# Substitutions in an antibody Fv directed at EspC

The target is the excreted virulence factor EspC (Type VII ESX diderm) from Saccharopolyspora.

Target sequence: MSESVSVSGHQALYVDLDRAPELLAELDGVREKYEAAQDVAYELSRIMPPFGDDVTVEVFRQLGERAQGGERSLFDTAQGMIDWIDGFKAAVQKAIDEHKRIDNETWMA

Starting Fv, numbered sequentially along each chain: VH: QVQLVQSGAEVKKPGASVKVSCKASGYSVNRFYIHWVRQAPGQGLEWMGEIGRSRTKKNYNEKFNTRVTMTRDTSTSTVYMELSSLRSEDTAVYYCVLVSFGISSPYINYWGQGTTVTVSS VL: DIQLTQSPSFLSASVGDRVTITCSASTSSYWIEWYQQKPGKAPKLLIYTVSNLQSGVPSRFSGSGSGTEFTLTISSLQPEDFATYYCHQLSSNSGTFGQGTKLEIK

Co-folded model of the target and the binder:
């Protein structure tokens, strides 16, 4: 059984509903890796400069900013991937739930 | 709207353990970094530790490292701090703090109401 | 471990005064926060990342500094500003608070 699943701003993707639960579990694993990347970005934004001179302080400020400083940062890029995964999982779960409803109605007929 | 509600006051004997809960309503705690901070009567604030976004990321203040455990239950949107081998100097108000970093959303720094733990013989 | 030393520990001032509180870090820092705490209440964030004003905080509060020296400034003191103020620094392996500055309004 395959169902098309629409993901924001992209073409429809086809999902095998018999294997959908395994796909959702694999996506949870990938999601965890992006959360771990966010933890690294969080830590990078908090590294204390090893020396107090202007150049060293500015270098570490820029490293922190590139880790968490905006939409091109490591943190926010990983968040975009997490949000995409969450949207895809929700769409797949909705397709699973609709398939269960249809099966229940067919059985009663 | 986010609300942080901590568990009620506790009175403990020395040597016991205490587990303080902090429940968020309005959204999941897995979108935040969770810190615990305590304040002894008449004293300043003391950082106890944090838990990160991933299940395995934890960073405890060395002072508490052997006695503290911090956990998160995303299914109930609740975080916990457990402090064992209590001493009278552990008498304090304990706060949970939810923090979100990143320019793409407003900086979020949200404190629970505090939980008073009294350790007396 | 980083240590934060606030100065002064105690300050008495009149409504309308300009007040400055200093936080000295034992090592260079980029991420300094300032908190206000009123008796019996949880701390409230005022300033994050040295100089950014938190939403809902009056514009009379400002933060500045770099390296090891940071300041919180209240440009025109109001009666509701009676509180204890803390600076705070997070690092990749620790976090610490300054000892606090009690501000009393005459």
């Amino acid at each position: 059984m395959s169902e098309s699943v629409s993901v924001s701003g992209h073409q429809a993707l086809y999902v095998d509903l018999d294997r959908a639960p395994e796909l959702l579990a694999e996506l949870d694993g990938v999601r965890e890796k992006y959360e771990a990347a966010q933890d690294v970005a969080y830590e990078l934004s908090r590294i204390m400069p090893p020396f107090g001179d202007d150049v060293t302080v500015e270098v570490f400020r820029q490293l922190g900013e590139r880790a968490q400083g905006g939409e091109r940062s490591l943190f926010d890029t990983a968040q975009g991937m997490i949000d995409w995964i969450d949207g895809f999982k929700a769409a797949v779960q909705k397709a699973i739930d609709e398939h269960k409803r249809i099966d229940n109605e067919t059985w009663m007929a | 709207q986010v609300q942080l509600v901590q568990s009620g006051a506790e009175v403990k004997k020395p040597g016991a353990s205490v587990k303080v809960s902090c429940k968020a309503s309005g959204y999941s705690v897995n979108r935040f970094y969770i810190h615990w901070v305590r304040q002894a009567p008449g004293q300043g604030l003391e950082w106890m530790g944090e838990i990160g976004r991933s299940r395995t990321k934890k960073n405890y203040n060395e002072k508490f490292n052997t006695r503290v455990t911090m956990t998160r239950d995303t299914s109930t949107s609740t975080v916990y701090m457990e402090l064992s081998s209590l001493r009278s100097e552990d008498t304090a108000v304990y706060y949970c703090v939810l923090v979100s970093f990143g320019i793409s959303s407003p900086y979020i720094n949200y404190w629970g109401q505090g939980t008073t733990v009294t350790v007396s013989s | 471990d980083i240590q934060l030393t606030q100065s002064p520990s105690f300050l008495s001032a009149s409504v309308g005064d300009r007040v400055t509180i200093t936080c000295s870090a034992s090592t260079s820092s980029y991420w300094i926060e300032w908190y206000q705490q009123k008796p019996g209440k949880a701390p409230k964030l005022l300033i994050y990342t040295v100089s950014n004003l938190q939403s809902g905080v009056p514009s009379r509060f400002s933060g500045s500094g770099s390296g090891t020296e940071f300041t919180l400034t209240i440009s025109s003191l109001q009666p509701e500003d009676f509180a204890t103020y803390y600076c705070h620094q997070l690092s990749s392996n620790s976090g610490t608070f300054g000892q606090g500055t009690k501000l009393e309004i005459k």

All structures and effects described here are computed predictions, not measurements.

## 1. Heavy H35Y

Heavy His35, in CDR-H1, hydrogen bonds to target Tyr42. With tyrosine in its place, the variant ranks worse than the starting design. It cannot be placed reliably on the target, so its contacts are unknown, though the larger ring may crowd Tyr42.

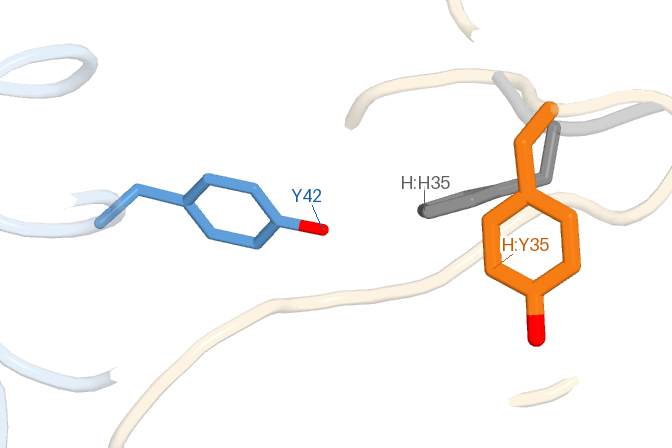
Heavy H35Y overlaid on the starting pose beside target Tyr42, with the old side chain gray, the new one orange and the target blue. Only one of the repeated predictions is pictured each time, with dashes for its possible hydrogen bonds; only those that persist from model to model count as bonds in the text.

## 2. Heavy G102V

Valine replaces heavy Gly102, a CDR-H3 residue that grazes target Gln68. The ranking is essentially unchanged, and the starting design stays. Val102 rests against target Gly70 and the heavy Phe101 backbone bonds to Gln68, but heavy Tyr33 loses a hydrogen bond to the target Asp39 backbone, possibly offsetting these gains.

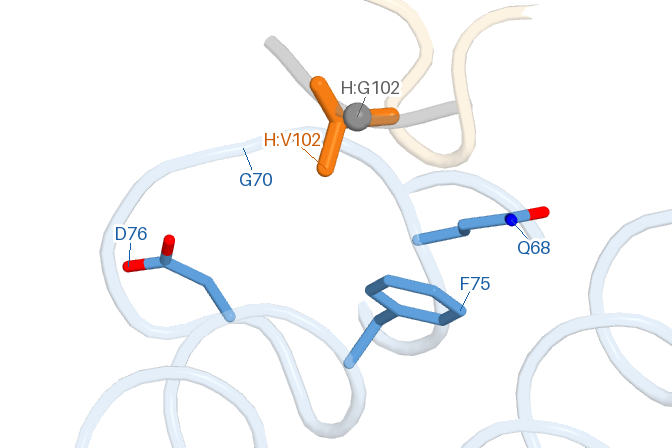
Heavy G102V with target Gln68, Gly70, Phe75 and Asp76.

## 3. Heavy R55E, light S29G and Y30W

Heavy Arg55 forms a salt bridge with target Glu32, light Tyr30 lies against target Arg61, and light Ser29 has no stable contact. Replacing all three leaves the ranking about level, and none is kept. Trp30 reaches target Ser45, Arg61 and Gly64, and Gly29 brushes Pro49, while Glu55 loses the bridge. Broader packing may balance that loss and reduced contact with target Asp39.

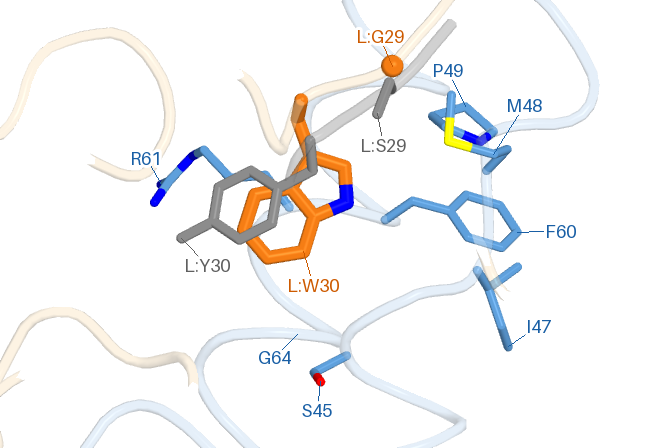
Light Y30W and S29G with target Ser45, Pro49, Arg61 and Gly64.

## 4. Light S91F

Light Ser91, in CDR-L3, bonds through its backbone to target Arg46. Phenylalanine ranks about the same and is not adopted. The ring meets target Arg46, Met48 and Pro49, apparently an even trade for the hydrogen bond and some contact between heavy Tyr33 and target Asp39.

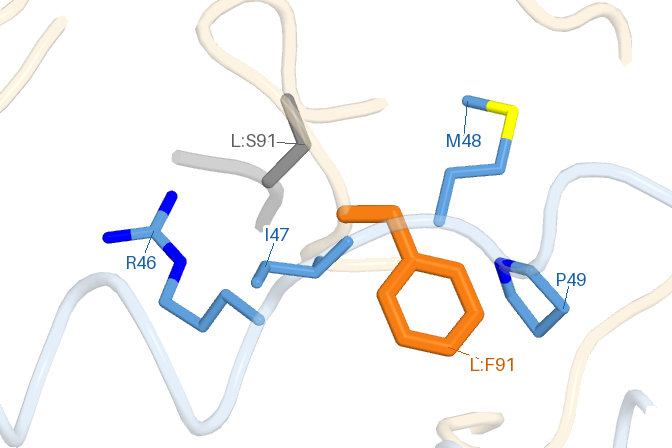
Light S91F with target Arg46, Ile47, Met48 and Pro49.

## 5. Light W31Y

Tyrosine replaces light Trp31, which only skims target Ser45. There is no appreciable change in rank, so tryptophan stays. Tyr31 contacts target Ser45 and Arg46 and bonds to the Ser45 backbone, but losing the salt bridge from heavy Arg55 to target Glu32 may cancel the benefit.

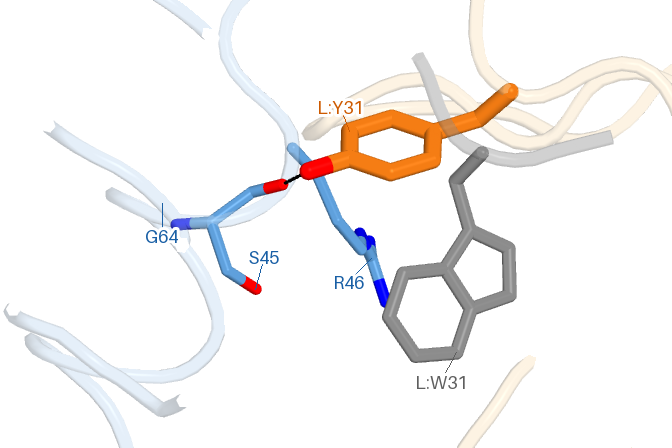
Light W31Y with target Ser45, Arg46 and Gly64.

## 6. Heavy R53L, G102S and I103G

Heavy Arg53, in CDR-H2, lies against target Glu35 and Gln38 and hydrogen bonds to Gln38, Gln79 and, through its backbone, Asp39. Heavy Gly102 and Ile103 both graze target Gln68. This variant ranks better and becomes the running best.

Leu53 gives up the side-chain hydrogen bonds, keeps the other contacts and adds target Phe75. Ser102 and Gly103 touch little, but neighboring heavy Ser104 now meets target Gly64 and Glu65. Nonpolar packing and a resettled CDR-H3 could each contribute, and their effects cannot be separated.

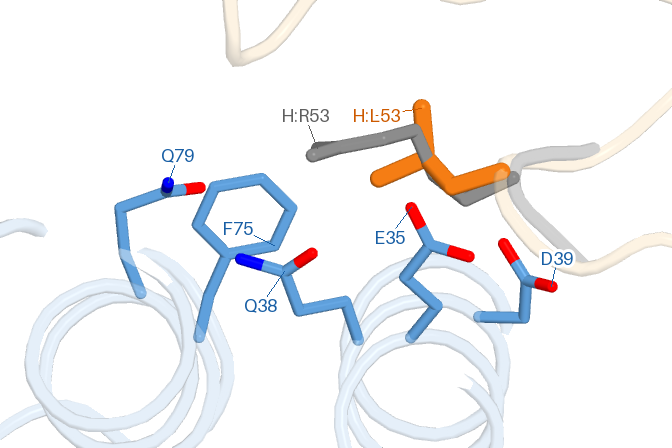
Heavy R53L with target Glu35, Gln38, Asp39, Phe75 and Gln79.

## 7. Heavy K57Y

Heavy Lys57 lies across target Asp39 and Glu43, forming a salt bridge with the latter. Tyrosine here ranks better and is carried forward. Its ring spans target Asp39, Tyr42 and Glu43, and heavy Glu50 regains a hydrogen bond to Tyr42 lost in variant 6. Aromatic coverage of this helix face seems to outweigh the charge pair.

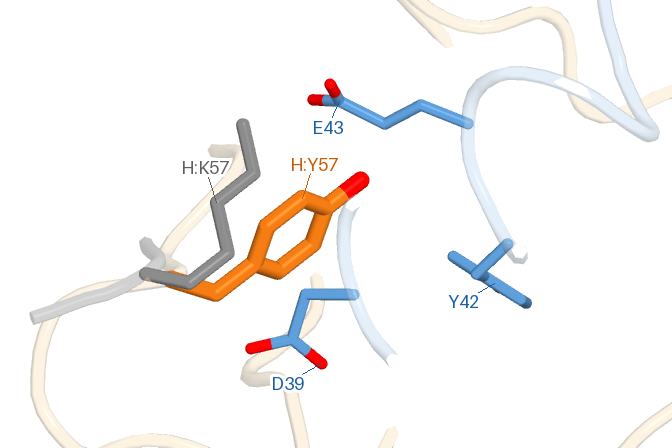
Heavy K57Y with target Asp39, Tyr42 and Glu43.

## 8. Heavy Y33W and S54R, light S29M

Heavy Tyr33 bonds to target Asp39 and the Gln38 backbone while contacting Tyr42 and Phe75. Heavy Ser54 also bonds to Asp39, and light Ser29 skims target Met48 and Pro49. Together the substitutions rank worse. Trp33 loses the Gln38 bond and Arg54 the side-chain bond to Asp39. New contacts from Arg54 to target Glu32 and from Met29 to target Met48 apparently fail to compensate.

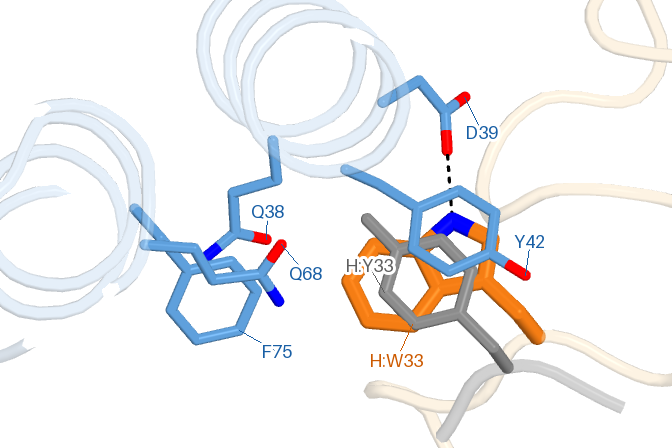
Heavy Y33W with target Gln38, Asp39, Tyr42 and Phe75.

## 9. Heavy R55H, Y57R and F101V

In the running best, the heavy Arg55 backbone bonds to target Glu32, heavy Tyr57 covers Asp39, Tyr42 and Glu43, and heavy Phe101 meets Gln68 and Phe75. A worse ranking follows their replacement. His55 engages Glu32 further and Arg57 pairs with Glu43, but Val101 contacts only Tyr42. Lost Phe75 packing may be responsible, as may lost hydrogen bonds from heavy His35 and Ser54.

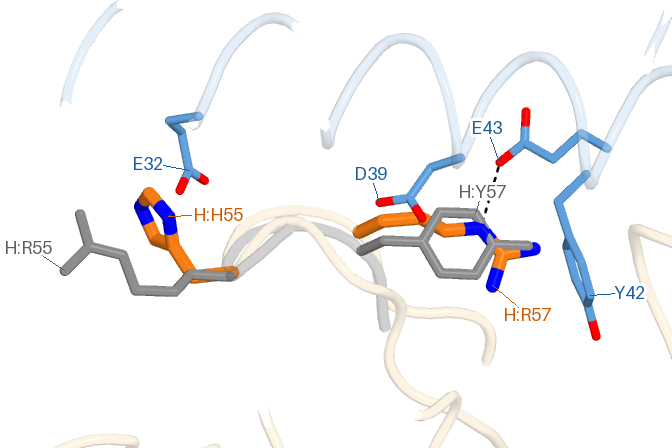
Heavy Y57R and R55H with target Glu32, Asp39, Tyr42 and Glu43.

## 10. Heavy G52N

Asparagine replaces heavy Gly52, which has only marginal contact with target Asp39. The variant ranks far worse. Asn52 adds no contact itself, while heavy Tyr33 loses target Gln38 and Phe75 and heavy Leu53 loses Gln38. Although heavy Arg55 gains a salt bridge to Asp39, the added side chain probably displaces its neighbors.

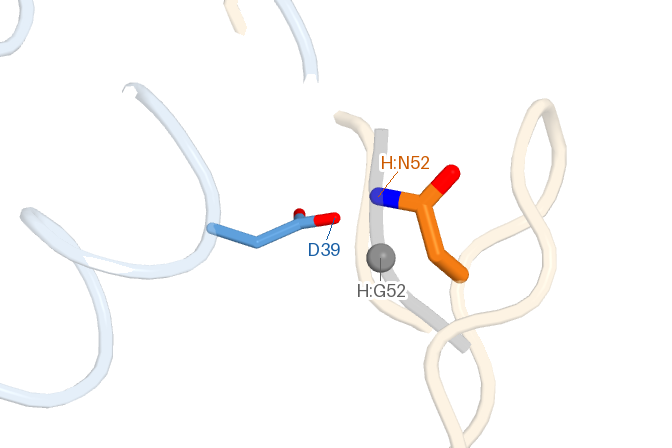
Heavy G52N with target Asp39.

## 11. Heavy Y57M, light Y30D and W31D

Three aromatic residues are replaced: heavy Tyr57 over target Asp39, Tyr42 and Glu43, light Tyr30 against target Arg61, and light Trp31 against target Ser45 and Arg46. The combination ranks worse. Met57 keeps the same partners, but Asp30 shifts to target Pro49 and Asp31 scarcely reaches Arg46. Neither aspartate forms a salt bridge, suggesting that rings suit these arginines better than short acidic side chains do.

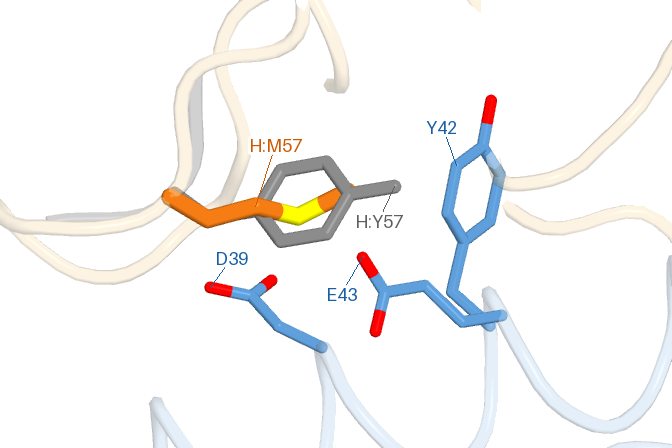
Heavy Y57M with target Asp39, Tyr42 and Glu43.

## 12. Heavy L53P

Heavy Leu53 sits against target Glu35, Gln38 and Phe75, with a backbone hydrogen bond to Asp39. Proline ranks far worse. It retains only glancing contact with Glu35 and Asp39, probably because it lacks both leucine's reach and a backbone NH to donate. Heavy Ser54 and Arg55 also lose contacts, consistent with a distorted loop.

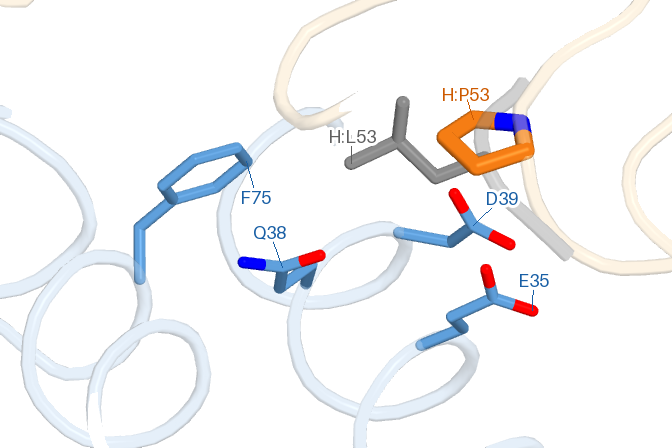
Heavy L53P with target Glu35, Gln38, Asp39 and Phe75.

## 13. Heavy L53P, light I32L and V50I

The same substitution of heavy Leu53 is combined with conservative changes at light Ile32 and Val50, neither of which has a stable target contact. Again the ranking is far worse. The light positions stay disengaged, and heavy Ser54 loses its backbone bond to target Asp39. Variant 12 suggests that proline alone can account for the drop.

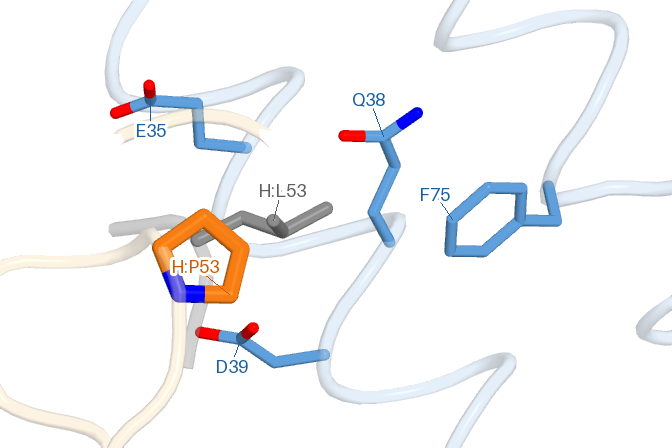
Heavy L53P in the combined variant, with target Glu35, Gln38, Asp39 and Phe75.

## 14. Heavy R31K

Heavy Arg31 forms a salt bridge with target Asp83. The lysine variant ranks on a par with the running best and is not retained. Lys31 pairs with target Glu35 instead and touches Gln79, but approaches the target's own positively charged Arg31. The exchange appears roughly neutral.

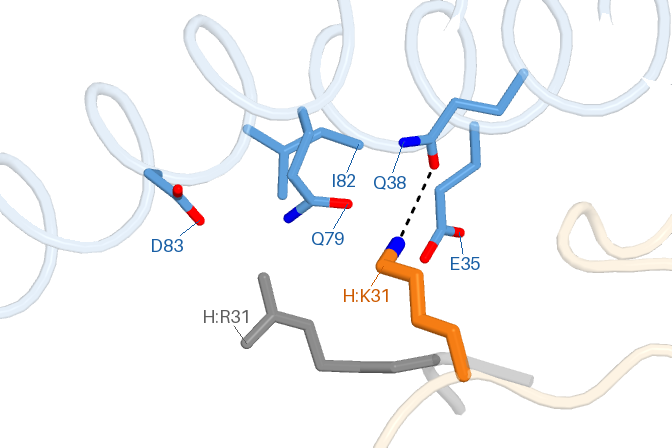
Heavy R31K with target Glu35, Gln79 and Asp83.

## 15. Heavy N30T, S105T and Y107D

Heavy Asn30 brushes target Arg31 and Glu35, while heavy Ser105 and Tyr107 make no persistent contact. With all three replaced, the design ranks better and becomes the running best. None of the new residues steadily touches the target, so their contacts do not explain the gain. An indirect effect on loop shape is possible.

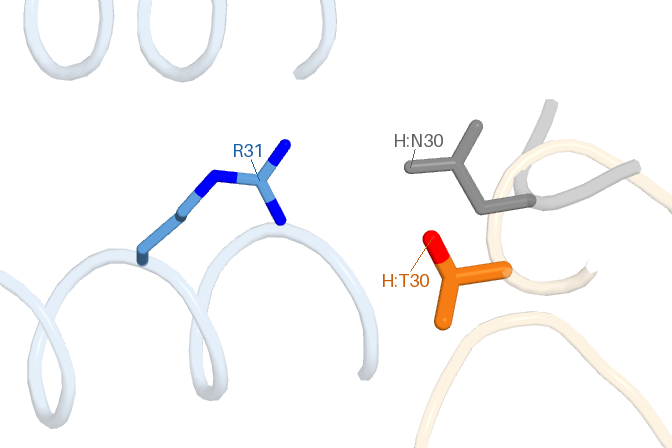
Heavy N30T with target Arg31.

## 16. Heavy Y57D

Aspartate replaces the heavy Tyr57 ring that covers target Asp39, Tyr42 and Glu43. This single substitution ranks far worse. Asp57 loses Tyr42 and Glu43 and puts its negative charge beside Asp39, so repulsion probably compounds the lost packing.

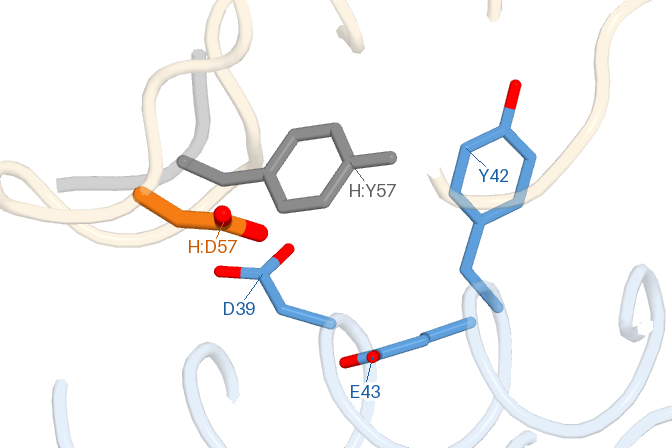
Heavy Y57D with target Asp39, Tyr42 and Glu43.

## 17. Heavy I34T, T56S and I108T

Heavy Ile34, Thr56 and Ile108 all lack stable target contacts. Their replacement ranks worse. Only Ser56 reaches the target, faintly, at Glu32. Elsewhere, bonds to target Arg46 appear, but heavy Tyr33 loses target Phe75. Exchanging two isoleucines for smaller, polar threonines may weaken the support beneath the loops.

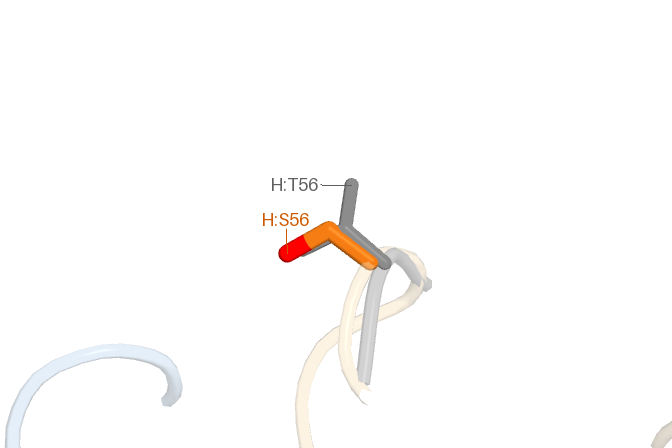
Heavy T56S, with no target residue near enough to be drawn.

## Final design

Variant 15 is the best overall, carrying heavy N30T, R53L, K57Y, G102S, I103G, S105T and Y107D with an unchanged light chain. It ranks far better than the start, and its interface is predicted with moderate confidence.

Final sequence: VH: QVQLVQSGAEVKKPGASVKVSCKASGYSVTRFYIHWVRQAPGQGLEWMGEIGLSRTYKNYNEKFNTRVTMTRDTSTSTVYMELSSLRSEDTAVYYCVLVSFSGSTPDINYWGQGTTVTVSS VL: DIQLTQSPSFLSASVGDRVTITCSASTSSYWIEWYQQKPGKAPKLLIYTVSNLQSGVPSRFSGSGSGTEFTLTISSLQPEDFATYYCHQLSSNSGTFGQGTKLEIK

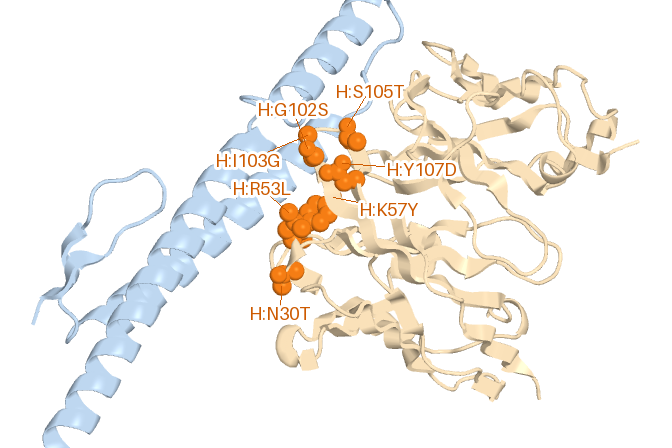
The final complex, with the target pale blue, the binder pale orange and the substituted side chains as orange spheres.

## What the predictions favor

The modelled interface centers on a largely acidic helix face, from target Glu32 to Arg46, together with Phe75. The predictions favor covering it with rings and neutral hydrogen-bond donors: tyrosine at heavy 33 and 57, and serine at heavy 54, with Tyr33 and Ser54 both bonding to target Asp39. Heavy Glu50 bonds to target Tyr42. Heavy Leu53 and Phe101 supply nonpolar contact with Phe75, and the backbones of the small heavy Gly103 and Ser104 bond to target Gln68. Of the retained substitutions, only K57Y is shown to help on its own.

Light Tyr30 and Trp31 lie against target Arg61 and Arg46, where other aromatic residues appear tolerated. Extra light-chain contacts or a rearranged peripheral salt bridge bring no evident gain.

The predictions argue most strongly against asparagine in place of heavy Gly52, proline at heavy 53 and aspartate at heavy 57, and also against tyrosine at heavy 35. More tentatively, because the evidence comes from combined substitutions, they disfavor shrinking heavy Phe101, making light 30 and 31 acidic, or making heavy Ile34 and Ile108 polar.